Engineering an antibody Fv against the ribonuclease P protein component

The antibody covers a helix on the ribonuclease P protein component from Planctomycetota, together with neighbouring loops and strands. This surface presents acidic, basic and aromatic side chains close together. All structures and binding outcomes described here are computed predictions, and none comes from an experiment.

Target sequence: MPPSGNQRFPAVLHVKRGEDFDRAYAQRRRQDCGGIIVYAARNGLPITRIGLSVSRKVGNAVARNRLKRLLREAFRAVQHALPTGLDLVVVARRHSEWDAERYRAALEQSARALHALIHGTGS

Starting Fv: VH: QVQLVQSGAEVKKPGASVKVSCKASGYTFTYYIMNWVRQATGQGLEWMGWMNAETGETGYAQKFQGRVTMTRNTSISTAYMELSSLRSEDTAVYYCAREKFDYDEPHSIYLDVWGQGTTVTVSS VL: QSVLTQPPSVSAAPGQKVTISCSGSSSLNGGFYVYWYQQLPGTAPKLLIYSNNKRPSGIPDRFSGSKSGTSATLGITGLQTGDEADYYCGTTDDSDNLSAVFGGGTKLTVL

The two are predicted to dock like this:
């Protein structure tokens, strides 16, 4: 029996809400992609993790859960191409749903830009 | 329970310096920005600056630039504000306050928990 | 340079409703968020409202906030003598090192 979709995204890759989200916001750096905003903080790990905040303004629970799945799938698809060592916090606002490639591109471009901003001081 | 406990009242002479401490508990200190705000007797609130407890980065109000230094000791979860070259006009209650973001409204920044205040009196 | 203007005082009887206004200068655009603090005599400020209209846990629903353009309002219904305090609006000034900006405060008297 194939594993469920929930078990395809290991918990180690998740930033849980709460203080880890607050820490990413406290870095005062973000990338606004229109429908999503990406924040980042260094996590000190050899991996990059993702946390999702999907606004109640996006829609009902079904719509929000669908958007969370699309964003997780986009992250999984690009994760090995991303810089390592970041906690990414993605805030999704109301927008017309994008295709999968646009979510992947937004995550990839944002992660690279934020990594450069976080690590570029003094070089 | 999130709590900020400040050092006790200080009496100083003009020209001296004061260093107020703010000990945090009930949360991960290095994950948040600490702000400092003062209030002279019978006056409104005056923002002094912020300090990132993880990195030590600061942003000071222009009025205090050159006289204020905000620091921390992460091993004891304590923030500090030092104000130098004190004048009688610096007589005030000094507050530390923790910065929060509304994750549903990412541009919404506010101060959610405040210390009890530290009275600093500058008199000749 | 951001400025928030509040009336210096307001008053109303116990059980009544009062509103406290907070007006931003033209330099504050419609994208800023307003927060409100209550300061009881001799105490530290306490957060009442954040993000224009949200209440933190433990704040009763007789406190409400709203914002339209550069103007915001704190509403208090069912006034109690314990509501007698100074009330401050505030925002974050994006153009000035993300500084906090406070209004001058409004003294509420419950008669």
């Amino acid at each position: 029996m194939p594993p469920s979709g929930n078990q395809r995204f290991p918990a180690v890759l998740h930033v849980k809400r709460g203080e880890d989200f607050d820490r990413a916001y406290a870095q005062r750096r973000r990338q606004d992609c229109g429908g999503i905003i990406v924040y980042a903080a260094r996590n000190g790990l050899p991996i990059t993790r993702i946390g999702l905040s999907v606004s109640r303004k996006v829609g009902n629970a079904v719509a929000r859960n669908r958007l969370k799945r699309l964003l997780r799938e986009a992250f999984r698809a690009v994760q090995h191409a991303l810089p390592t060592g970041l906690d990414l916090v993605v805030v999704a606002r109301r927008h017309s749903e994008w295709d999968a490639e646009r979510y992947r591109a937004a995550l990839e471009q944002s992660a690279r830009a934020l990594h450069a901003l976080i690590h570029g001081t003094g070089s | 329970q999130v709590q900020l406990v400040q050092s006790g009242a200080e009496v100083k002479k003009p020209g001296a310096s004061v260093k107020v401490s703010c000990k945090a508990s009930g949360y991960t200190f290095t994950y948040y920005i600490m702000n400092w705000v003062r209030q002279a007797t019978g006056q409104g609130l005056e923002w002094m600056g912020w300090m990132n407890a993880e990195t030590g980065e600061t942003g000071y109000a222009q009025k205090f630039q050159g006289r204020v230094t905000m620091t921390r000791n992460t091993s004891i979860s304590t923030a500090y504000m030092e104000l130098s070259s004190l004048r009688s006009e610096d007589t005030a209650v000094y507050y530390c306050a923790r910065e929060k973001f509304d994750y549903d409204e990412p541009h919404s920044i506010y101060l959610d928990v405040w210390g009890q205040g530290t009275t600093v009196t500058v008199s000749s | 340079q951001s400025v928030l203007t509040q009336p210096p005082s307001v008053s109303a009887a116990p059980g009544q409703k009062v509103t406290i206004s907070c007006s931003g200068s033209s330099s504050l655009n419609g994208g800023f968020y307003v927060y409100w603090y209550q300061q009881l005599p001799g105490t530290a400020p306490k957060l009442l409202i954040y993000s224009n209209n949200k209440r933190p846990s433990g704040i009763p629903d007789r406190f409400s906030g709203s914002k339209s353009g550069t103007s915001a309002t704190l509403g208090i219904t069912g006034l109690q003598t314990g509501d007698e305090a100074d009330y401050y609006c505030g925002t974050t000034d994006d153009s000035d090192n993300l500084s906090a900006v406070f209004g001058g405060g409004t003294k509420l008297t419950v008669l």

Residues are numbered sequentially along each chain, without an antibody numbering scheme. Each mutant is made from, and compared with, the working design, meaning the best design so far.

1. The heavy-chain mutation p.Tyr31Leu replaces a CDR-H1 ring that rests against target Glu19 and Arg23. It is expected to reduce affinity greatly, so the starting Fv remains the working design. The mutant cannot be placed reliably on the target, which leaves its contacts unknown. A branched aliphatic side chain may be a poor substitute for a broad ring with a polar tip between these charged residues.

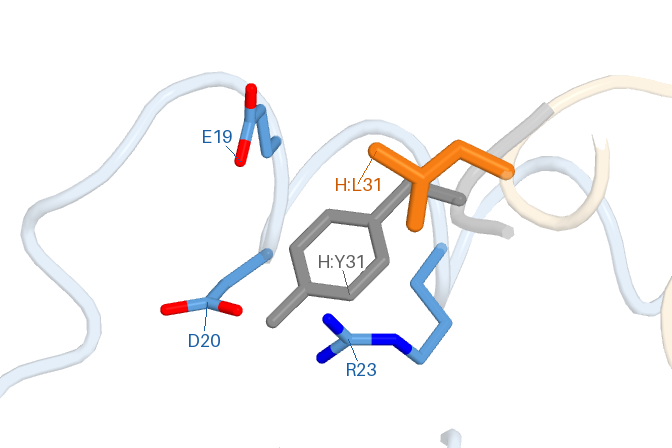
Heavy-chain p.Tyr31Leu is shown with the old side chain in gray, the new one in orange, and target Glu19, Asp20 and Arg23 in blue. Throughout, dashed lines are the polar contacts of just the one model drawn; the text goes by what most predictions agree on, which may be fewer bonds.

2. In CDR-L3, light-chain p.Leu98His changes a residue lying against target Arg28. Enhanced affinity is expected, and this mutant becomes the working design. Histidine keeps the Arg28 contact, while the backbone of light-chain Asp94 gains a hydrogen bond to target Arg30. A flat, polar ring plausibly suits the arginine's guanidinium group better than leucine does.

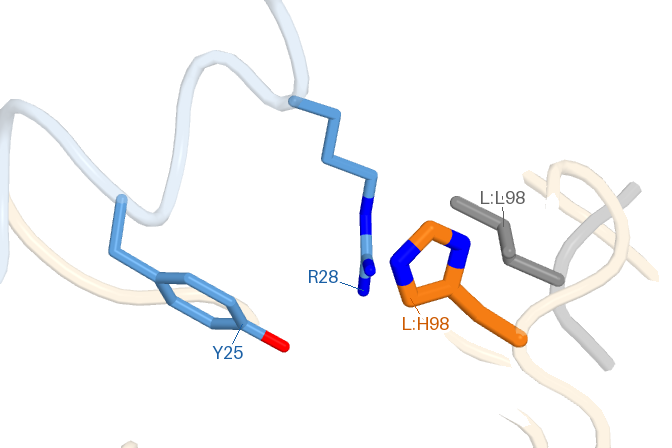
Light-chain p.Leu98His is shown with target Tyr25 and Arg28.

3. Heavy-chain p.Glu105Asn alters a CDR-H3 residue that forms a salt bridge with target Lys57. The mutation is expected to reduce affinity and is set aside. Asparagine finds no lasting contact, and light-chain Asp94 loses its hydrogen bond and salt bridge to target Arg30. The shorter, neutral side chain probably cannot hold the lysine as glutamate does.

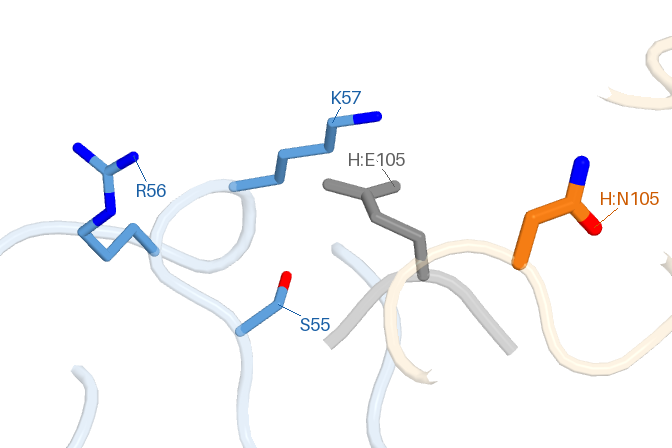
Heavy-chain p.Glu105Asn appears beside target Ser55, Arg56 and Lys57.

4. Heavy-chain p.Tyr32Leu replaces a CDR-H1 tyrosine that touches target Glu19 and Asp22 and hydrogen-bonds to the latter. Affinity is expected to fall, so tyrosine stays. Leucine still meets Asp22 but loses the hydrogen bond and the Glu19 contact, and the backbone bond from light-chain Asp94 to target Arg30 also disappears. This acidic patch seems to favor a ring bearing a hydrogen-bond donor.

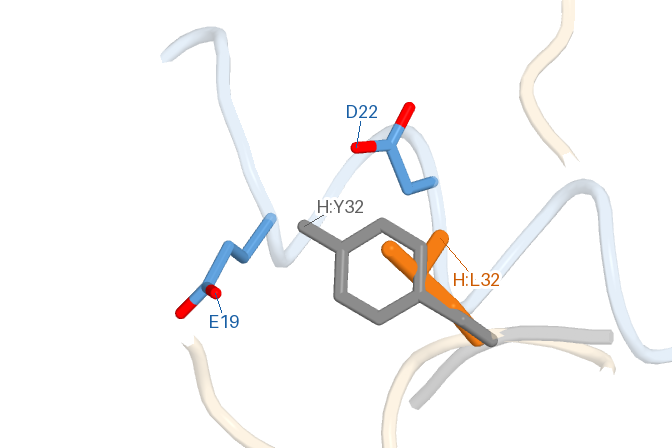
Heavy-chain p.Tyr32Leu is drawn with target Glu19 and Asp22.

5. In CDR-H3, heavy-chain p.His107Pro changes a residue that only grazes target Arg30, Ile37 and Arg93. A large reduction in affinity is expected, and the working design stands. Proline brushes target Tyr39. Elsewhere, heavy-chain Tyr103 loses its hydrogen bond to the target Gly18 backbone and its contact with target Asp22, while heavy-chain Glu105 loses its bridge to target Lys57. Proline restricts the backbone and lacks an amide hydrogen, so it may distort the whole loop.

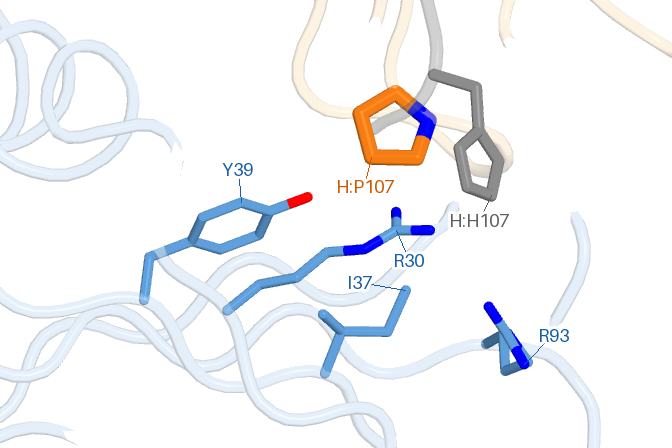
Heavy-chain p.His107Pro is shown among target Arg30, Ile37, Tyr39 and Arg93.

6. Light-chain p.Asp94Ile replaces the CDR-L3 aspartate that engages target Arg30 through a salt bridge and a backbone hydrogen bond. The change is expected to enhance affinity and joins light-chain His98 in the working design. Isoleucine makes only glancing contact with Arg30, and heavy-chain Tyr103 loses its hydrogen bond to target Gly18. These contacts do not explain the gain, but they suggest that the salt bridge is dispensable.

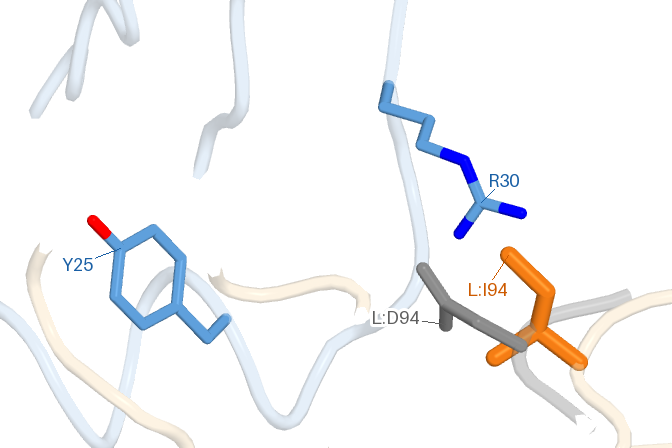
Light-chain p.Asp94Ile appears with target Tyr25 and Arg30.

7. Heavy-chain p.Tyr31Arg puts a positive charge where the ring lies against target Glu19 and Arg23. This mutant is expected to have reduced affinity and is not kept. Arginine preserves both contacts and adds a salt bridge to target Asp20, but it also brings its charge close to Arg23. That repulsion, along with the loss of the rigid ring, may outweigh the new bridge.

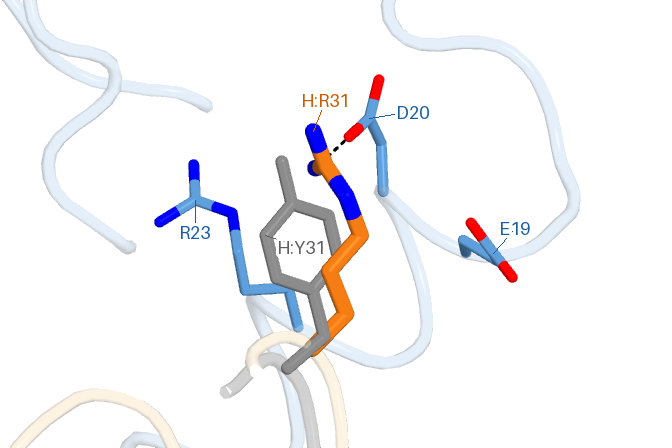
Heavy-chain p.Tyr31Arg is drawn beside target Glu19, Asp20 and Arg23.

8. In CDR-L1, light-chain p.Tyr33Lys changes a residue in marginal contact with target Lys57. Affinity is expected to drop sharply, and tyrosine is retained. The new lysine sits near Lys57, while heavy-chain Tyr103 exchanges its contact with target Asp22 for one with target Tyr25. Repulsion between the lysines is a likely cause, since charge can matter even where there is little direct contact.

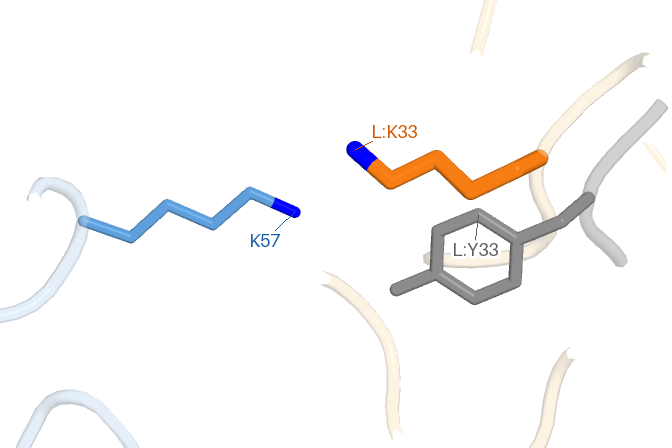
Light-chain p.Tyr33Lys is shown with target Lys57.

9. Heavy-chain p.Glu54Thr replaces a CDR-H2 glutamate that forms a salt bridge with target Arg23 and a hydrogen bond with target Gln27. It is expected to reduce affinity greatly and is discarded. Threonine makes neither bond and scarcely reaches Gln27, although heavy-chain Tyr103 regains its hydrogen bond to target Gly18. Lost charge or lost reach could be responsible, and this mutant alone cannot separate them.

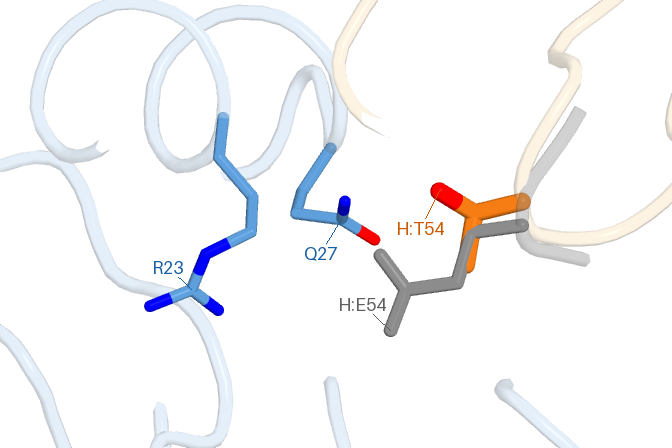
Heavy-chain p.Glu54Thr appears beside target Arg23 and Gln27.

10. Heavy-chain p.Phe101Tyr adds a hydroxyl to the CDR-H3 ring resting on target Tyr25 and Ala26. The mutation is expected to enhance affinity and is carried forward with the two light-chain changes. Tyrosine covers the same two residues with no new hydrogen bond evident, so the contacts leave the gain unexplained. The hydroxyl may simply suit the polar surroundings.

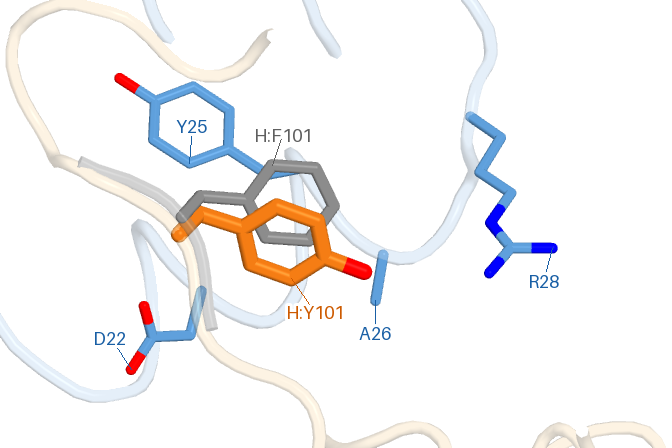
Heavy-chain p.Phe101Tyr is drawn with target Asp22, Tyr25, Ala26 and Arg28.

11. Heavy-chain p.His107Tyr enlarges a residue that, in the current working design, lies against target Arg30 and hydrogen-bonds to it. Expected affinity is essentially unchanged, so histidine stays. Tyrosine contacts target Arg30 and Ile37 and makes its hydrogen bond to target Asp32 instead. One set of interactions appears to compensate for the other, and the position evidently accommodates a second polar ring more readily than proline.

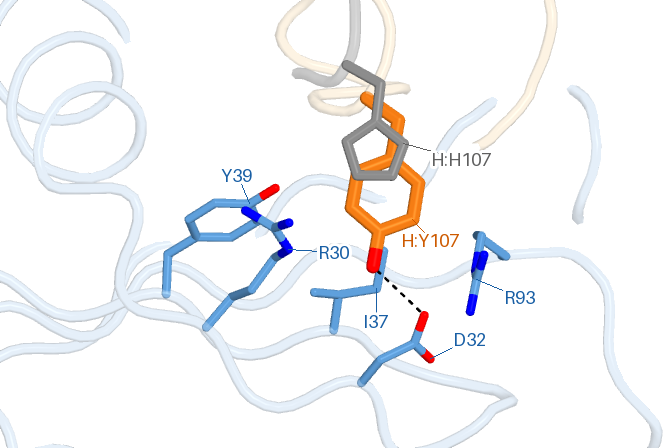
Heavy-chain p.His107Tyr is shown among target Arg30, Asp32, Ile37, Tyr39 and Arg93.

12. In CDR-H1, heavy-chain p.Ile33Val trims one carbon from a side chain nestled against target Ala26 and Arg28. The mutation is expected to leave affinity about the same and is not adopted. Valine only skims both residues, which suggests that close packing by the extra carbon contributes little.

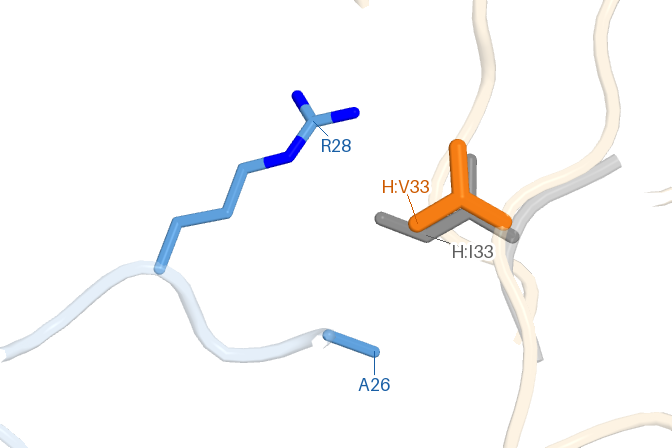
Heavy-chain p.Ile33Val appears with target Ala26 and Arg28.

13. Heavy-chain p.Tyr31Asn substitutes a small amide for the ring spanning target Glu19 and Arg23. Reduced affinity is expected, and the working design is unaltered. Asparagine hydrogen-bonds to Glu19 and still touches Arg23, but target Arg17 loses its contact with heavy-chain Tyr103 and its salt bridge with heavy-chain Asp104. Taken with leucine and arginine, this result suggests that an added polar bond does not replace the broad aromatic surface.

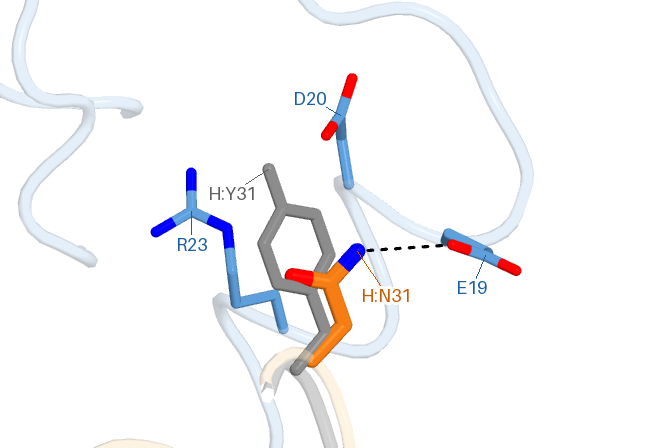
Heavy-chain p.Tyr31Asn is drawn with target Glu19, Asp20 and Arg23.

14. Heavy-chain p.Tyr101Gly removes the side chain covering target Tyr25 and Ala26. It is expected to reduce affinity severely, so tyrosine remains. Glycine has only a faint contact with Tyr25, heavy-chain Tyr103 no longer rests on target Gly18, and heavy-chain Asp104 no longer rests on target Ser55. The ring probably both buries target surface and steadies CDR-H3, which glycine would make more flexible.

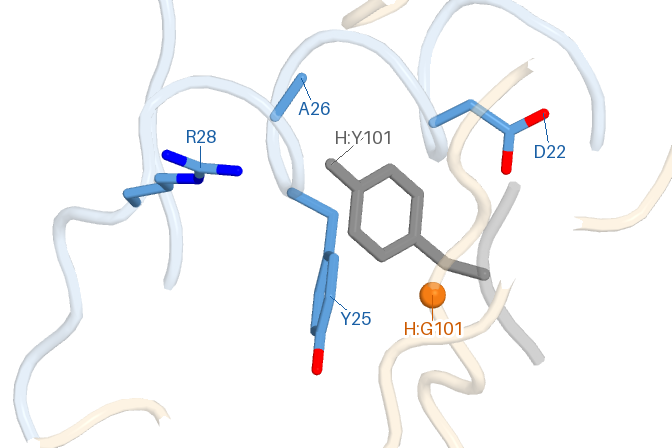
Heavy-chain p.Tyr101Gly is shown beside target Asp22, Tyr25, Ala26 and Arg28.

15. Heavy-chain p.Glu54Gln neutralizes the side chain that bonds to target Arg23 and Gln27 while preserving its length. No appreciable change in affinity is expected, and glutamate is retained. Glutamine loses the Arg23 salt bridge but keeps the Gln27 hydrogen bond. The contrast with threonine implies that reach and hydrogen bonding matter more here than charge.

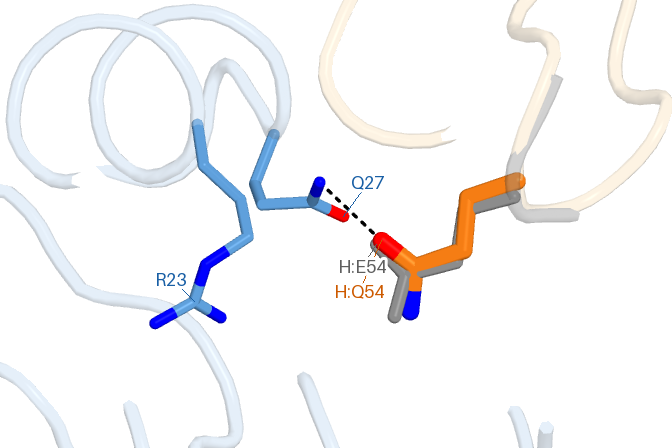
Heavy-chain p.Glu54Gln appears with target Arg23 and Gln27.

The best design overall is mutant 10, which combines light-chain p.Leu98His and p.Asp94Ile with heavy-chain p.Phe101Tyr. Its interface is modelled with confidence, and its expected affinity is far higher than that of the starting Fv.

Final Fv: VH: QVQLVQSGAEVKKPGASVKVSCKASGYTFTYYIMNWVRQATGQGLEWMGWMNAETGETGYAQKFQGRVTMTRNTSISTAYMELSSLRSEDTAVYYCAREKYDYDEPHSIYLDVWGQGTTVTVSS VL: QSVLTQPPSVSAAPGQKVTISCSGSSSLNGGFYVYWYQQLPGTAPKLLIYSNNKRPSGIPDRFSGSKSGTSATLGITGLQTGDEADYYCGTTDISDNHSAVFGGGTKLTVL

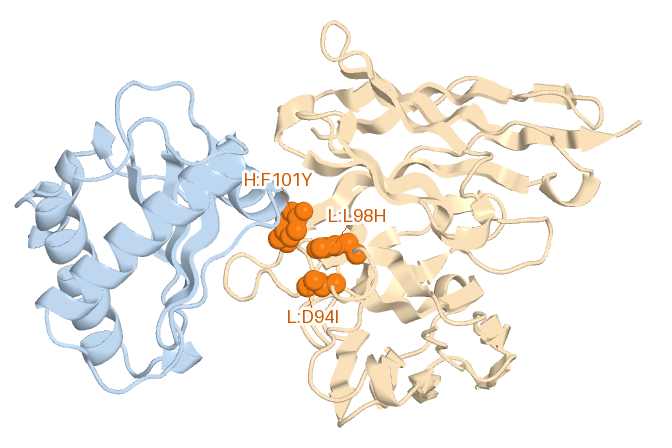
The final complex is shown with the target in pale blue, the binder in pale orange, and the side chains that differ from the start as orange spheres.

Against this target, the predictions favor aromatic side chains along the helix: heavy-chain Tyr31 against target Glu19 and Arg23, heavy-chain Tyr32 bonded to target Asp22, and heavy-chain Tyr101 over target Tyr25 and Ala26. Heavy-chain position 54 suits glutamate or glutamine, both long enough to hydrogen-bond to target Gln27. Heavy-chain position 107 accepts histidine or tyrosine, and heavy-chain position 33 accepts isoleucine or valine. On the light chain, histidine is favored at position 98, beside target Arg28, and isoleucine over aspartate at position 94. Heavy-chain Thr28, Trp50, Glu99, Lys100, Tyr103, Asp104 and Pro106 also form part of the modelled interface, although no mutant tests them.

The predictions disfavor positive charge near target Arg23 or Lys57, proline at heavy-chain position 107 and glycine at heavy-chain position 101. They also disfavor shortening heavy-chain Glu54 to threonine or heavy-chain Glu105 to asparagine, even though Glu105 has no steady contact in the final model. A salt bridge alone is a poor guide to predicted affinity on this surface, and should be weighed alongside ring packing, side-chain reach and loop shape.